# Nanobody substitutions against a CENP-V/GFA domain-containing protein

Target, a CENP-V/GFA domain-containing protein from Geminigeraceae: MSSYSCICGKVKVEYSGNPMFVAYCHCVECRKTCAAPYFHGSGFPKDNVKIVNGESTGSFAAKQMPRHFCKDCGTYVYGNAGEFYVLPCGLMDKPPAAQFHIWTSEKAIPVLPEDGLPRFEQGPK

Starting nanobody, numbered sequentially rather than by an antibody scheme: QVQLVESGGGLVQAGDSLRLSCAASGRTSHILVMGWFRQAPGKERERVASIITGIDEPDYADSVKGRFTISRDNAKRTLYLQMNTLKPEDTAVYYCAAVDSGFVMYWGQGTQVTVSS

Backbone model:
């Protein structure tokens, strides 16, 4: 069992098992959600994730999924895709390595890192 | 918009093998991952094996490593799970699943695998 918390510690996310996918996502929604040039996220089935003090989160509807943040400190803590959650790897002590880049058609940075990972304009074919 | 249909389940004896198939149809481009999950009575659904599309990298739950093999045939849009050396604790409903780049998850209907001792 692994976990992370928001900055103020009120919201904690516990997770287990291996992620279903780990990606660098360059889509505009992820970039704006995180205020970052791209997002390092991991997908976990909902049964492998427990949100502790989830009543301390606010959420907003976004095109891809509702996104949850701590109401007190503003930390983006997870996206709720229904049957799975997208967990921000930047909050983890030991983030899983990304496996590919998706949505590079919307990238903000002109040159992607030379990391050897596959790059997809939208997703794998 | 993606339909997944499992087949190949059944009743077998401990030590036997089975091969599950999952036919994918509909809009199957931009799938990030496909995988097999299972749910035994009274237990939570658990990931058995998954394969990251685009790089065809498999990953397995510890309980099935060395016994189960996930693979795909892109031309047939079919995902396979070869289950060798089956044990009674492998008894479960097995589900095919896929996640697309829009983060939509699709599930098949499930196929029952029963392993008697």
């Amino acid at each position: 069992m692994s976990s992370y918390s928001c900055i103020c510690g009120k919201v904690k996310v516990e997770y287990s098992g291996n992620p279903m996918f780990v990606a660098y996502c360059h889509c505009v929604e992820c970039r704006k959600t995180c205020a970052a040039p791209y997002f390092h996220g991991s997908g976990f089935p909902k049964d492998n994730v427990k949100i502790v003090n989830g009543e301390s989160t606010g959420s907003f509807a976004a095109k891809q999924m509702p996104r949850h943040f701590c109401k007190d400190c503003g930390t983006y803590v997870y996206g709720n895709a229904g049957e799975f959650y997208v967990l921000p790897c930047g909050l983890m002590d030991k983030p899983p390595a990304a496996q590919f880049h998706i949505w590079t058609s919307e990238k903000a940075i002109p040159v992607l890192p030379e990391d050897g990972l596959p790059r997809f304009e939208q997703g794998p074919k | 918009q993606v339909q997944l249909v499992e087949s190949g389940g059944g009743l077998v004896q401990a030590g036997d093998s089975l091969r599950l198939s999952c036919a994918a149809s509909g809009r199957t481009s931009h799938i990030l991952v496909m995988g097999w999950f299972r749910q035994a009575p009274g237990k939570e659904r658990e990931r058995v094996a998954s394969i990251i599309t685009g790089i065809d990298e498999p990953d397995y739950a510890d309980s099935v490593k060395g016994r189960f093999t996930i693979s795909r045939d892109n031309a047939k849009r079919t995902l396979y799970l070869q289950m060798n050396t089956l044990k009674p604790e492998d008894t479960a409903v097995y589900y095919c699943a896929a996640v697309d780049s829009g983060f939509v998850m699709y599930w098949g209907q499930g196929t029952q695998v029963t392993v008697s001792s």

All structures and outcomes here were predicted by computer, not measured at the bench.

## 1. L32I and G102S

Binder L32 (CDR1) lay against target F21, F100, I102 and P124, while G102 (CDR3) grazed target Q64. When L32I and G102S were introduced, the predicted complex was tighter, and this mutant became the template. I32 kept those partners except I102, and S102 made fuller contact with Q64. Either substitution could explain the gain.

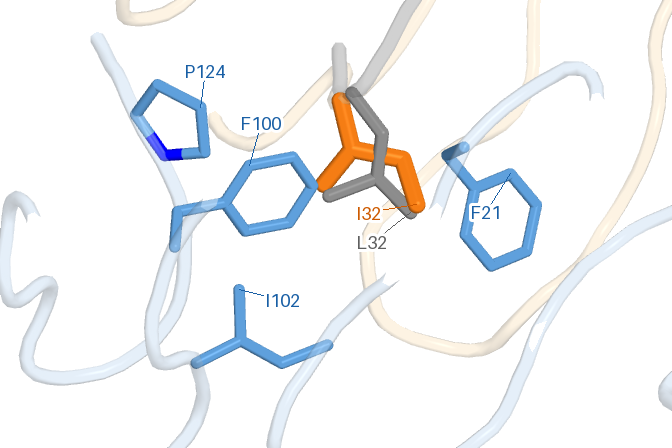
L32I with target F21, F100, I102 and P124 (old side chain gray, new one orange, target residues blue). Only one of the repeated predictions is pictured each time, with dashes for its possible hydrogen bonds; the discussion ignores those that don't recur across predictions.

## 2. S101I and S102T

In CDR3, S101 hydrogen-bonded through its backbone to target W103 and also bonded to the target Q122 backbone, while S102 touched target Q64. The double mutant's predicted affinity came out behind the template's. I101 made nonpolar contacts but neither bond, T102 only skimmed Q64, and binder H30 lost its bonds to target G123 and P124. Losing this polar network probably outweighed the added packing.

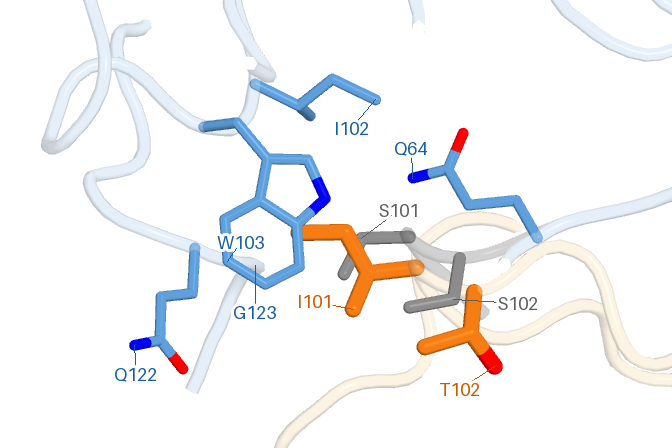
S101I and S102T with target Q64, I102, W103, Q122 and G123.

## 3. I32Y and I52P

Binder I32 touched target F21, F100 and P124, and I52 (CDR2) touched F21, Q99 and F100. With I32Y and I52P, predicted affinity fell sharply. Y32 shifted toward target I102 and F120, P52 kept only F100, and neither reached F21. Tyrosine's bulk or proline's backbone constraint may have spoiled the fit.

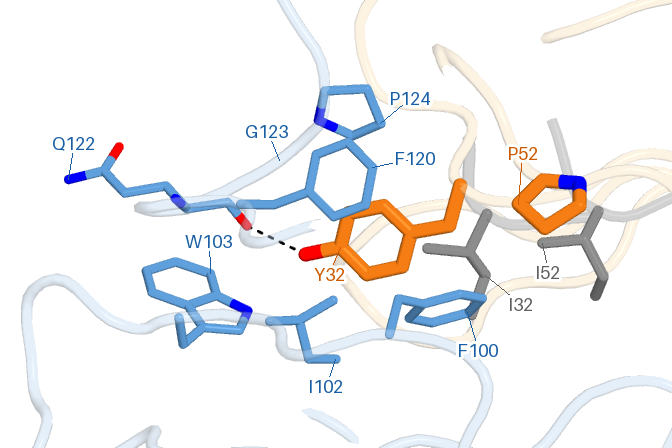
I32Y and I52P with target F100, I102, F120 and P124.

## 4. I32Y and M105V

Binder I32 sat on target F21, F100 and P124, and M105 (CDR3) on E83 and F84. Together, I32Y and M105V greatly hindered predicted binding. V105 kept both partners, but Y32 lost F21, and binder H30 left target Q122 and G123. Tyrosine, shared with the previous mutant, was the likelier cause, though it was never tested alone.

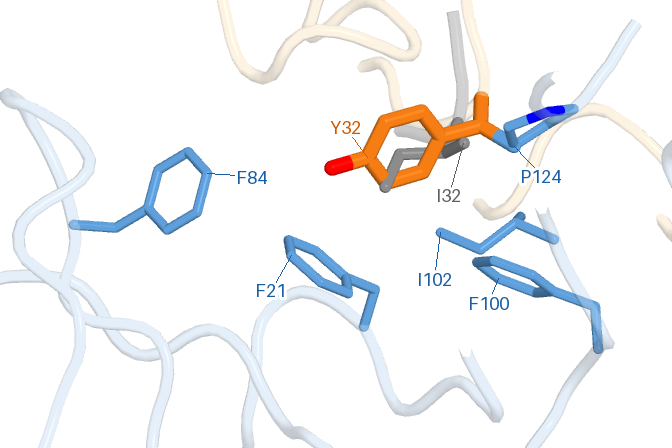
I32Y with target F21, F100, I102 and P124.

## 5. H30F and F103L

Binder H30 (CDR1) hydrogen-bonded to target Q122, G123 and P124, while F103 (CDR3) nestled against target F21, F84, V86 and I102. Relative to the template, H30F with F103L was predicted to bind worse. F30, whose ring cannot make histidine's hydrogen bonds, only rested on Q122. L103 traded V86 and I102 for target Q64 and M65. Both changes plausibly contributed.

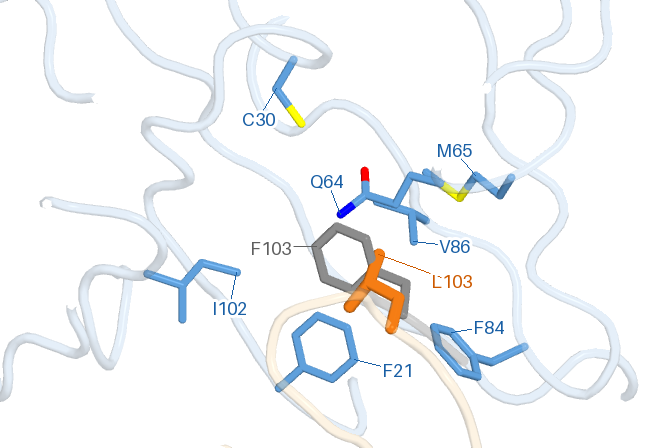
F103L with target F21, Q64, M65, F84, V86 and I102.

## 6. H30S

Here H30, the binder's link to target Q122 through P124, was changed alone. Predicted affinity after H30S was reduced. S30 touched only P124, and binder S101 lost its bond to Q122. Serine is polar but was probably too short to stand in for histidine.

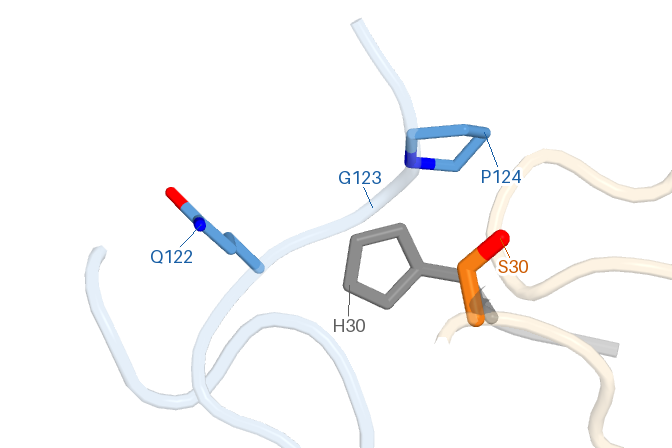
H30S with target Q122, G123 and P124.

## 7. I32V and S101T

Binder I32 contacted target F21, F100 and P124, and S101 bonded to target W103 and Q122. When I32V and S101T were introduced, the modelled complex was weaker. V32 kept only F100 and picked up F120. T101 held the W103 bond but lost the one to Q122 despite having a hydroxyl, perhaps because its methyl altered the geometry.

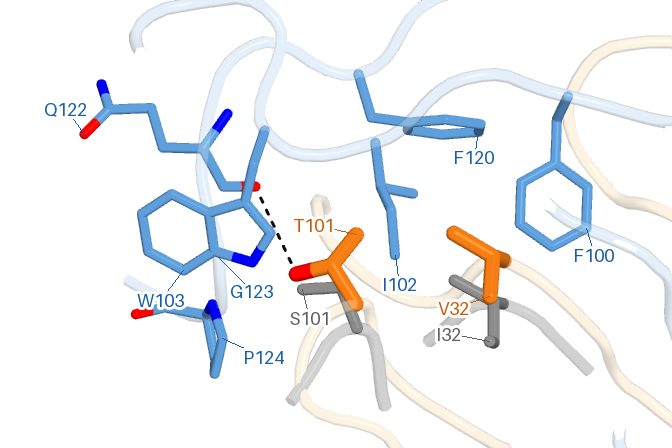
I32V and S101T with target F100, I102, W103, F120 and Q122.

## 8. F103L

Binder F103, set among target F21, F84, V86 and I102, was now changed alone. The F103L mutant came out behind the template in predicted affinity. Leucine touched Q64, M65 and F84 but missed F21, V86 and I102, and binder H30 lost its hold on Q122 and G123. A large aromatic ring apparently filled this hydrophobic site better.

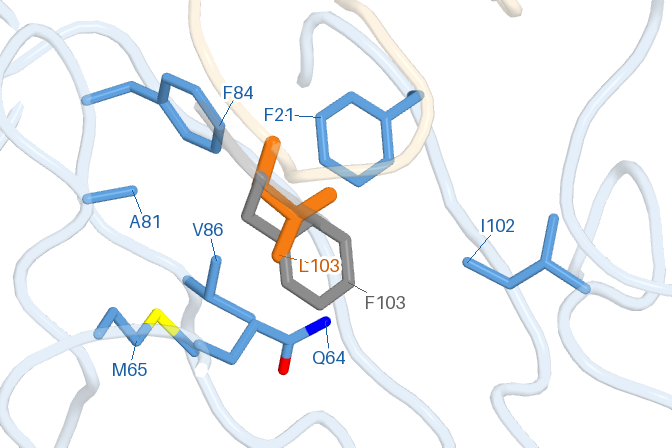
F103L with target F21, Q64, M65, F84, V86 and I102.

## 9. G54A

Binder G54 (CDR2) only brushed target F120 and P124. With G54A, predicted affinity rose, and the mutant became the template. The new methyl met target F100 and F120, probably filling a small gap beside their rings. Binder I55 also gained target Q99, and framework R47 gained M20 and a bond to the N18 backbone.

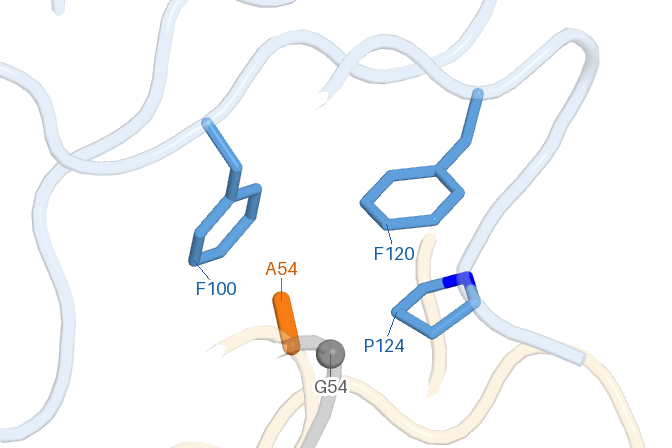
G54A with target F100, F120 and P124.

## 10. V33R and S102Y

Binder V33 (CDR1) rested on target M20 and F21, while S102 now just grazed Q64 and W103. For this binder, V33R with S102Y hindered predicted binding. R33 bonded to the M20 backbone but lost F21, and Y102 leaned on W103. Binder R47 and D59 both lost their bonds to target N18. A long, charged side chain may have suited this nonpolar spot poorly, though tyrosine could share the blame.

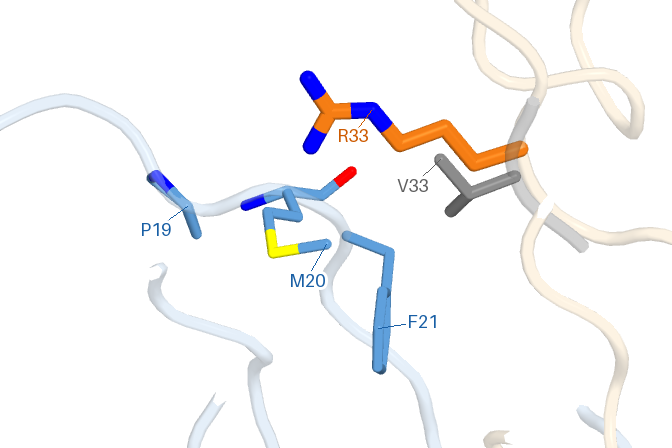
V33R with target P19, M20 and F21.

## 11. V99I and F103Y

In CDR3, V99 touched only target F84, and F103 touched F21, V86 and I102. Relative to the template, V99I with F103Y was predicted to bind better, and both were carried forward. I99 added target M20 and F21. Y103 gave up I102 but reached C25, Q64, M65 and F84. Slightly larger side chains seemed to fill the site more completely, though their separate contributions were unknown.

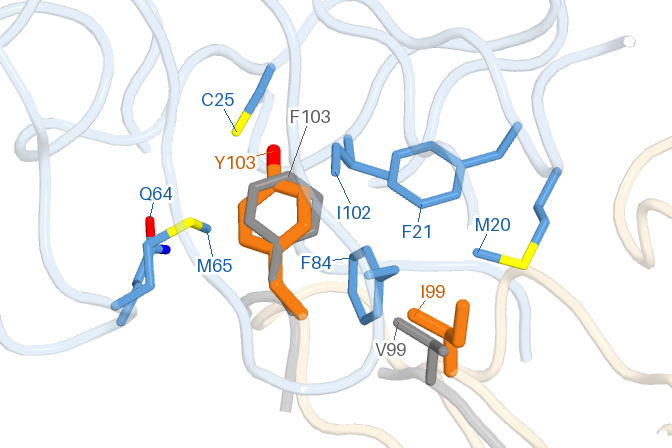
V99I and F103Y with target M20, F21, C25, Q64, M65 and F84.

## 12. S102T

Binder S102 made only glancing contact with target Q64 and W103. Predicted affinity after S102T was essentially unchanged, so serine stayed. Threonine sat just as loosely. That tolerance pointed to S101I as the problem in mutant 2, albeit on an earlier template.

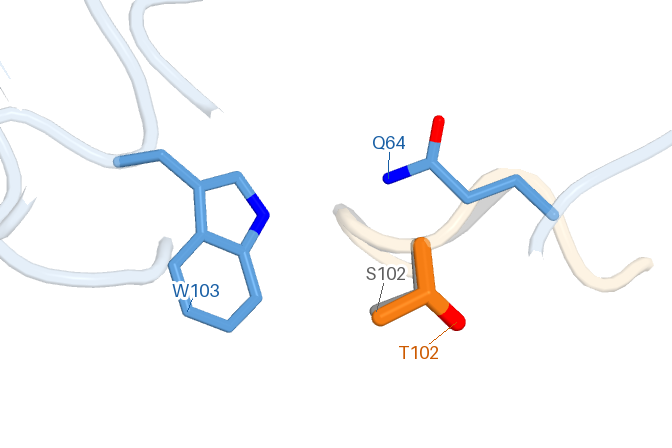
S102T with target Q64 and W103.

## 13. H30L

Binder H30 lay on target Q122 and G123 and bonded to the backbones of G123 and P124. When H30L was introduced, the predicted complex was weaker. Leucine preserved the packing but neither bond, suggesting that histidine supplied polar anchoring as well as bulk.

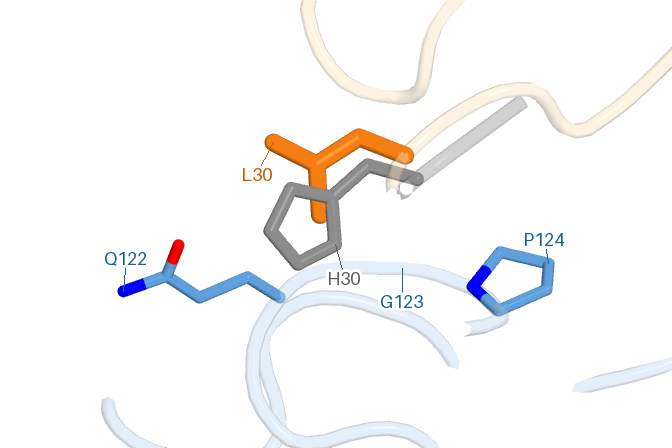
H30L with target Q122, G123 and P124.

## 14. S29A

Binder S29 (CDR1) skimmed target P124 and K125. The S29A mutant came out about even with the template in predicted affinity and was not kept. Alanine still grazed P124, and the hydroxyl had apparently added little at this edge.

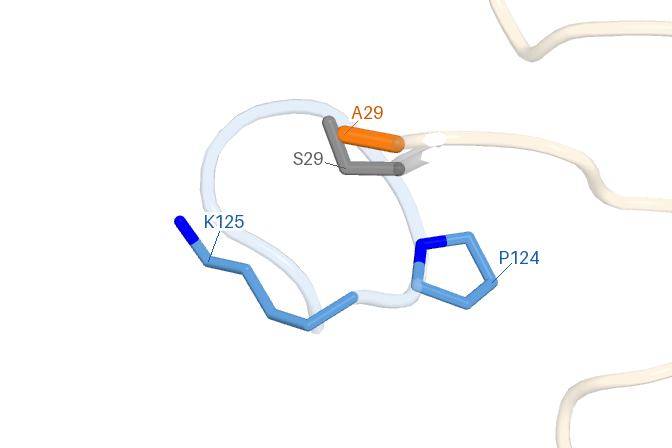
S29A with target P124 and K125.

## 15. I52L and I99R

Binder I52 contacted target F21, Q99 and F100, and I99 contacted M20, F21 and F84. With I52L and I99R, predicted affinity fell steeply. The mutant could not be placed reliably on the target, so its contacts were unknown. Forcing a charge into a hydrophobic cluster was a plausible cause, but I52L could not be cleared.

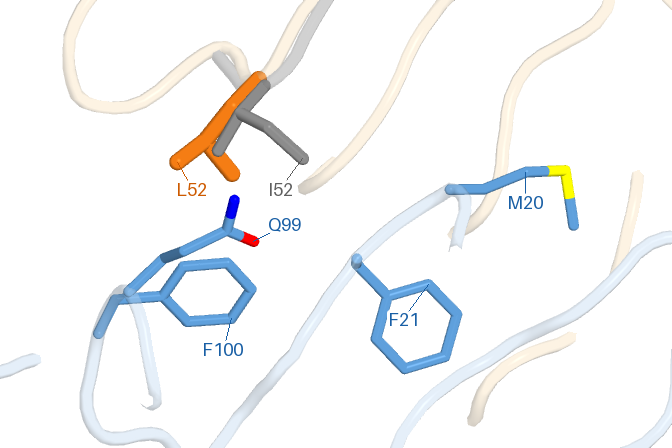
I52L, laid onto the template's pose, with target M20, F21, Q99 and F100.

## 16. S101V

Binder S101 touched target I102 and bonded to W103 and the Q122 backbone. For this binder, S101V hindered predicted binding. Valine kept the W103 bond and spread onto W103, F120 and Q122, but it had no hydroxyl for Q122, and binder H30 and I32 lost their links to target P124. Extra bulk again seemed a poor trade for serine's bond.

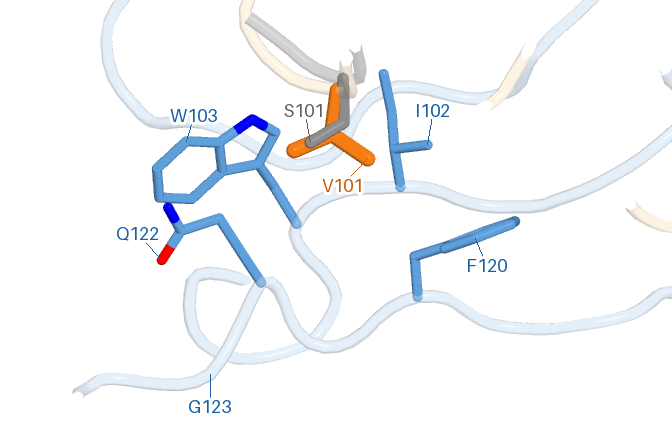
S101V with target I102, W103, F120 and Q122.

## 17. S101G

Next, binder S101 gave up the side chain that met target I102 and Q122. Relative to the template, S101G was predicted to bind far worse. Only the backbone bond to W103 survived, and binder H30 came away from target G123 and P124. Smallness alone was evidently not enough, and serine probably helped hold the target's C-terminal stretch beside H30.

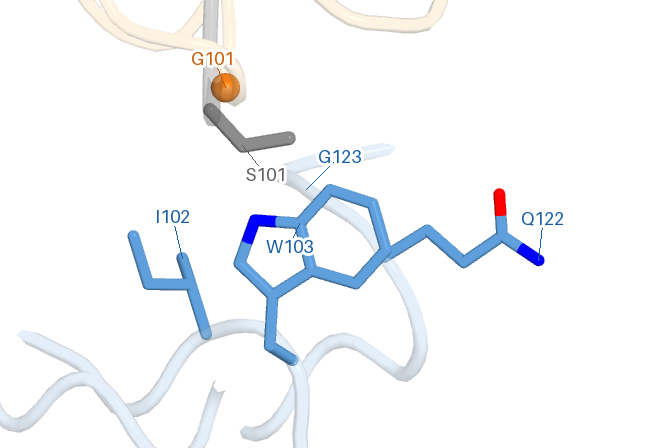
S101G with target I102, W103, Q122 and G123.

## 18. S101F and Y103H

Binder S101 bonded to target W103 and Q122, while Y103 spanned target F21, C25, Q64, M65, F84 and V86. Predicted affinity after S101F and Y103H was greatly reduced. F101 touched only P124, the smaller H103 kept only M65 and F84, and binder H30 left Q122 and G123. Both anchors appeared to be disrupted at once.

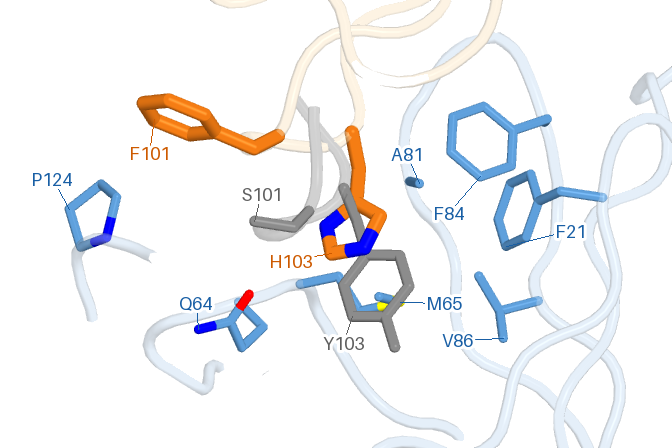
S101F and Y103H with target F21, Q64, M65, F84, V86 and P124.

## What this target wants from a binder

The best design was mutant 11, carrying L32I, G54A, V99I, G102S and F103Y. It was predicted to bind far better than the starting nanobody, with a confidently modelled interface.

Final sequence: QVQLVESGGGLVQAGDSLRLSCAASGRTSHIIVMGWFRQAPGKERERVASIITAIDEPDYADSVKGRFTISRDNAKRTLYLQMNTLKPEDTAVYYCAAIDSSYVMYWGQGTQVTVSS

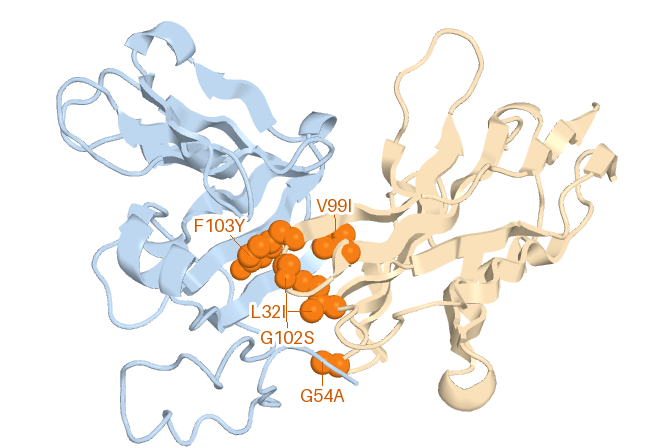
The final complex, with the target pale blue, the binder pale orange and side chains that differ from the start as orange spheres.

The predictions favored close nonpolar packing over two neighboring target patches. Binder V33, I99 and an aromatic residue at 103 (tyrosine in the best design) covered the patch around target M20, F21 and F84. Binder I32, I52 and the small A54 gathered around target F100, with A54 also reaching F120.

They also favored two precise polar anchors on the target's C-terminal stretch: binder H30 bonding to G123 and P124, and binder S101 bonding to Q122 as well as to W103. Every mutant that replaced either ranked lower. Binder positions 29 and 102 tolerated conservative changes.

The predictions argued against leucine at binder position 103 and against trading either anchor's hydrogen bonds for packing. Less certainly, because they were tested only in pairs, they also disfavored tyrosine at 32, proline at 52 and arginine at 33 or 99.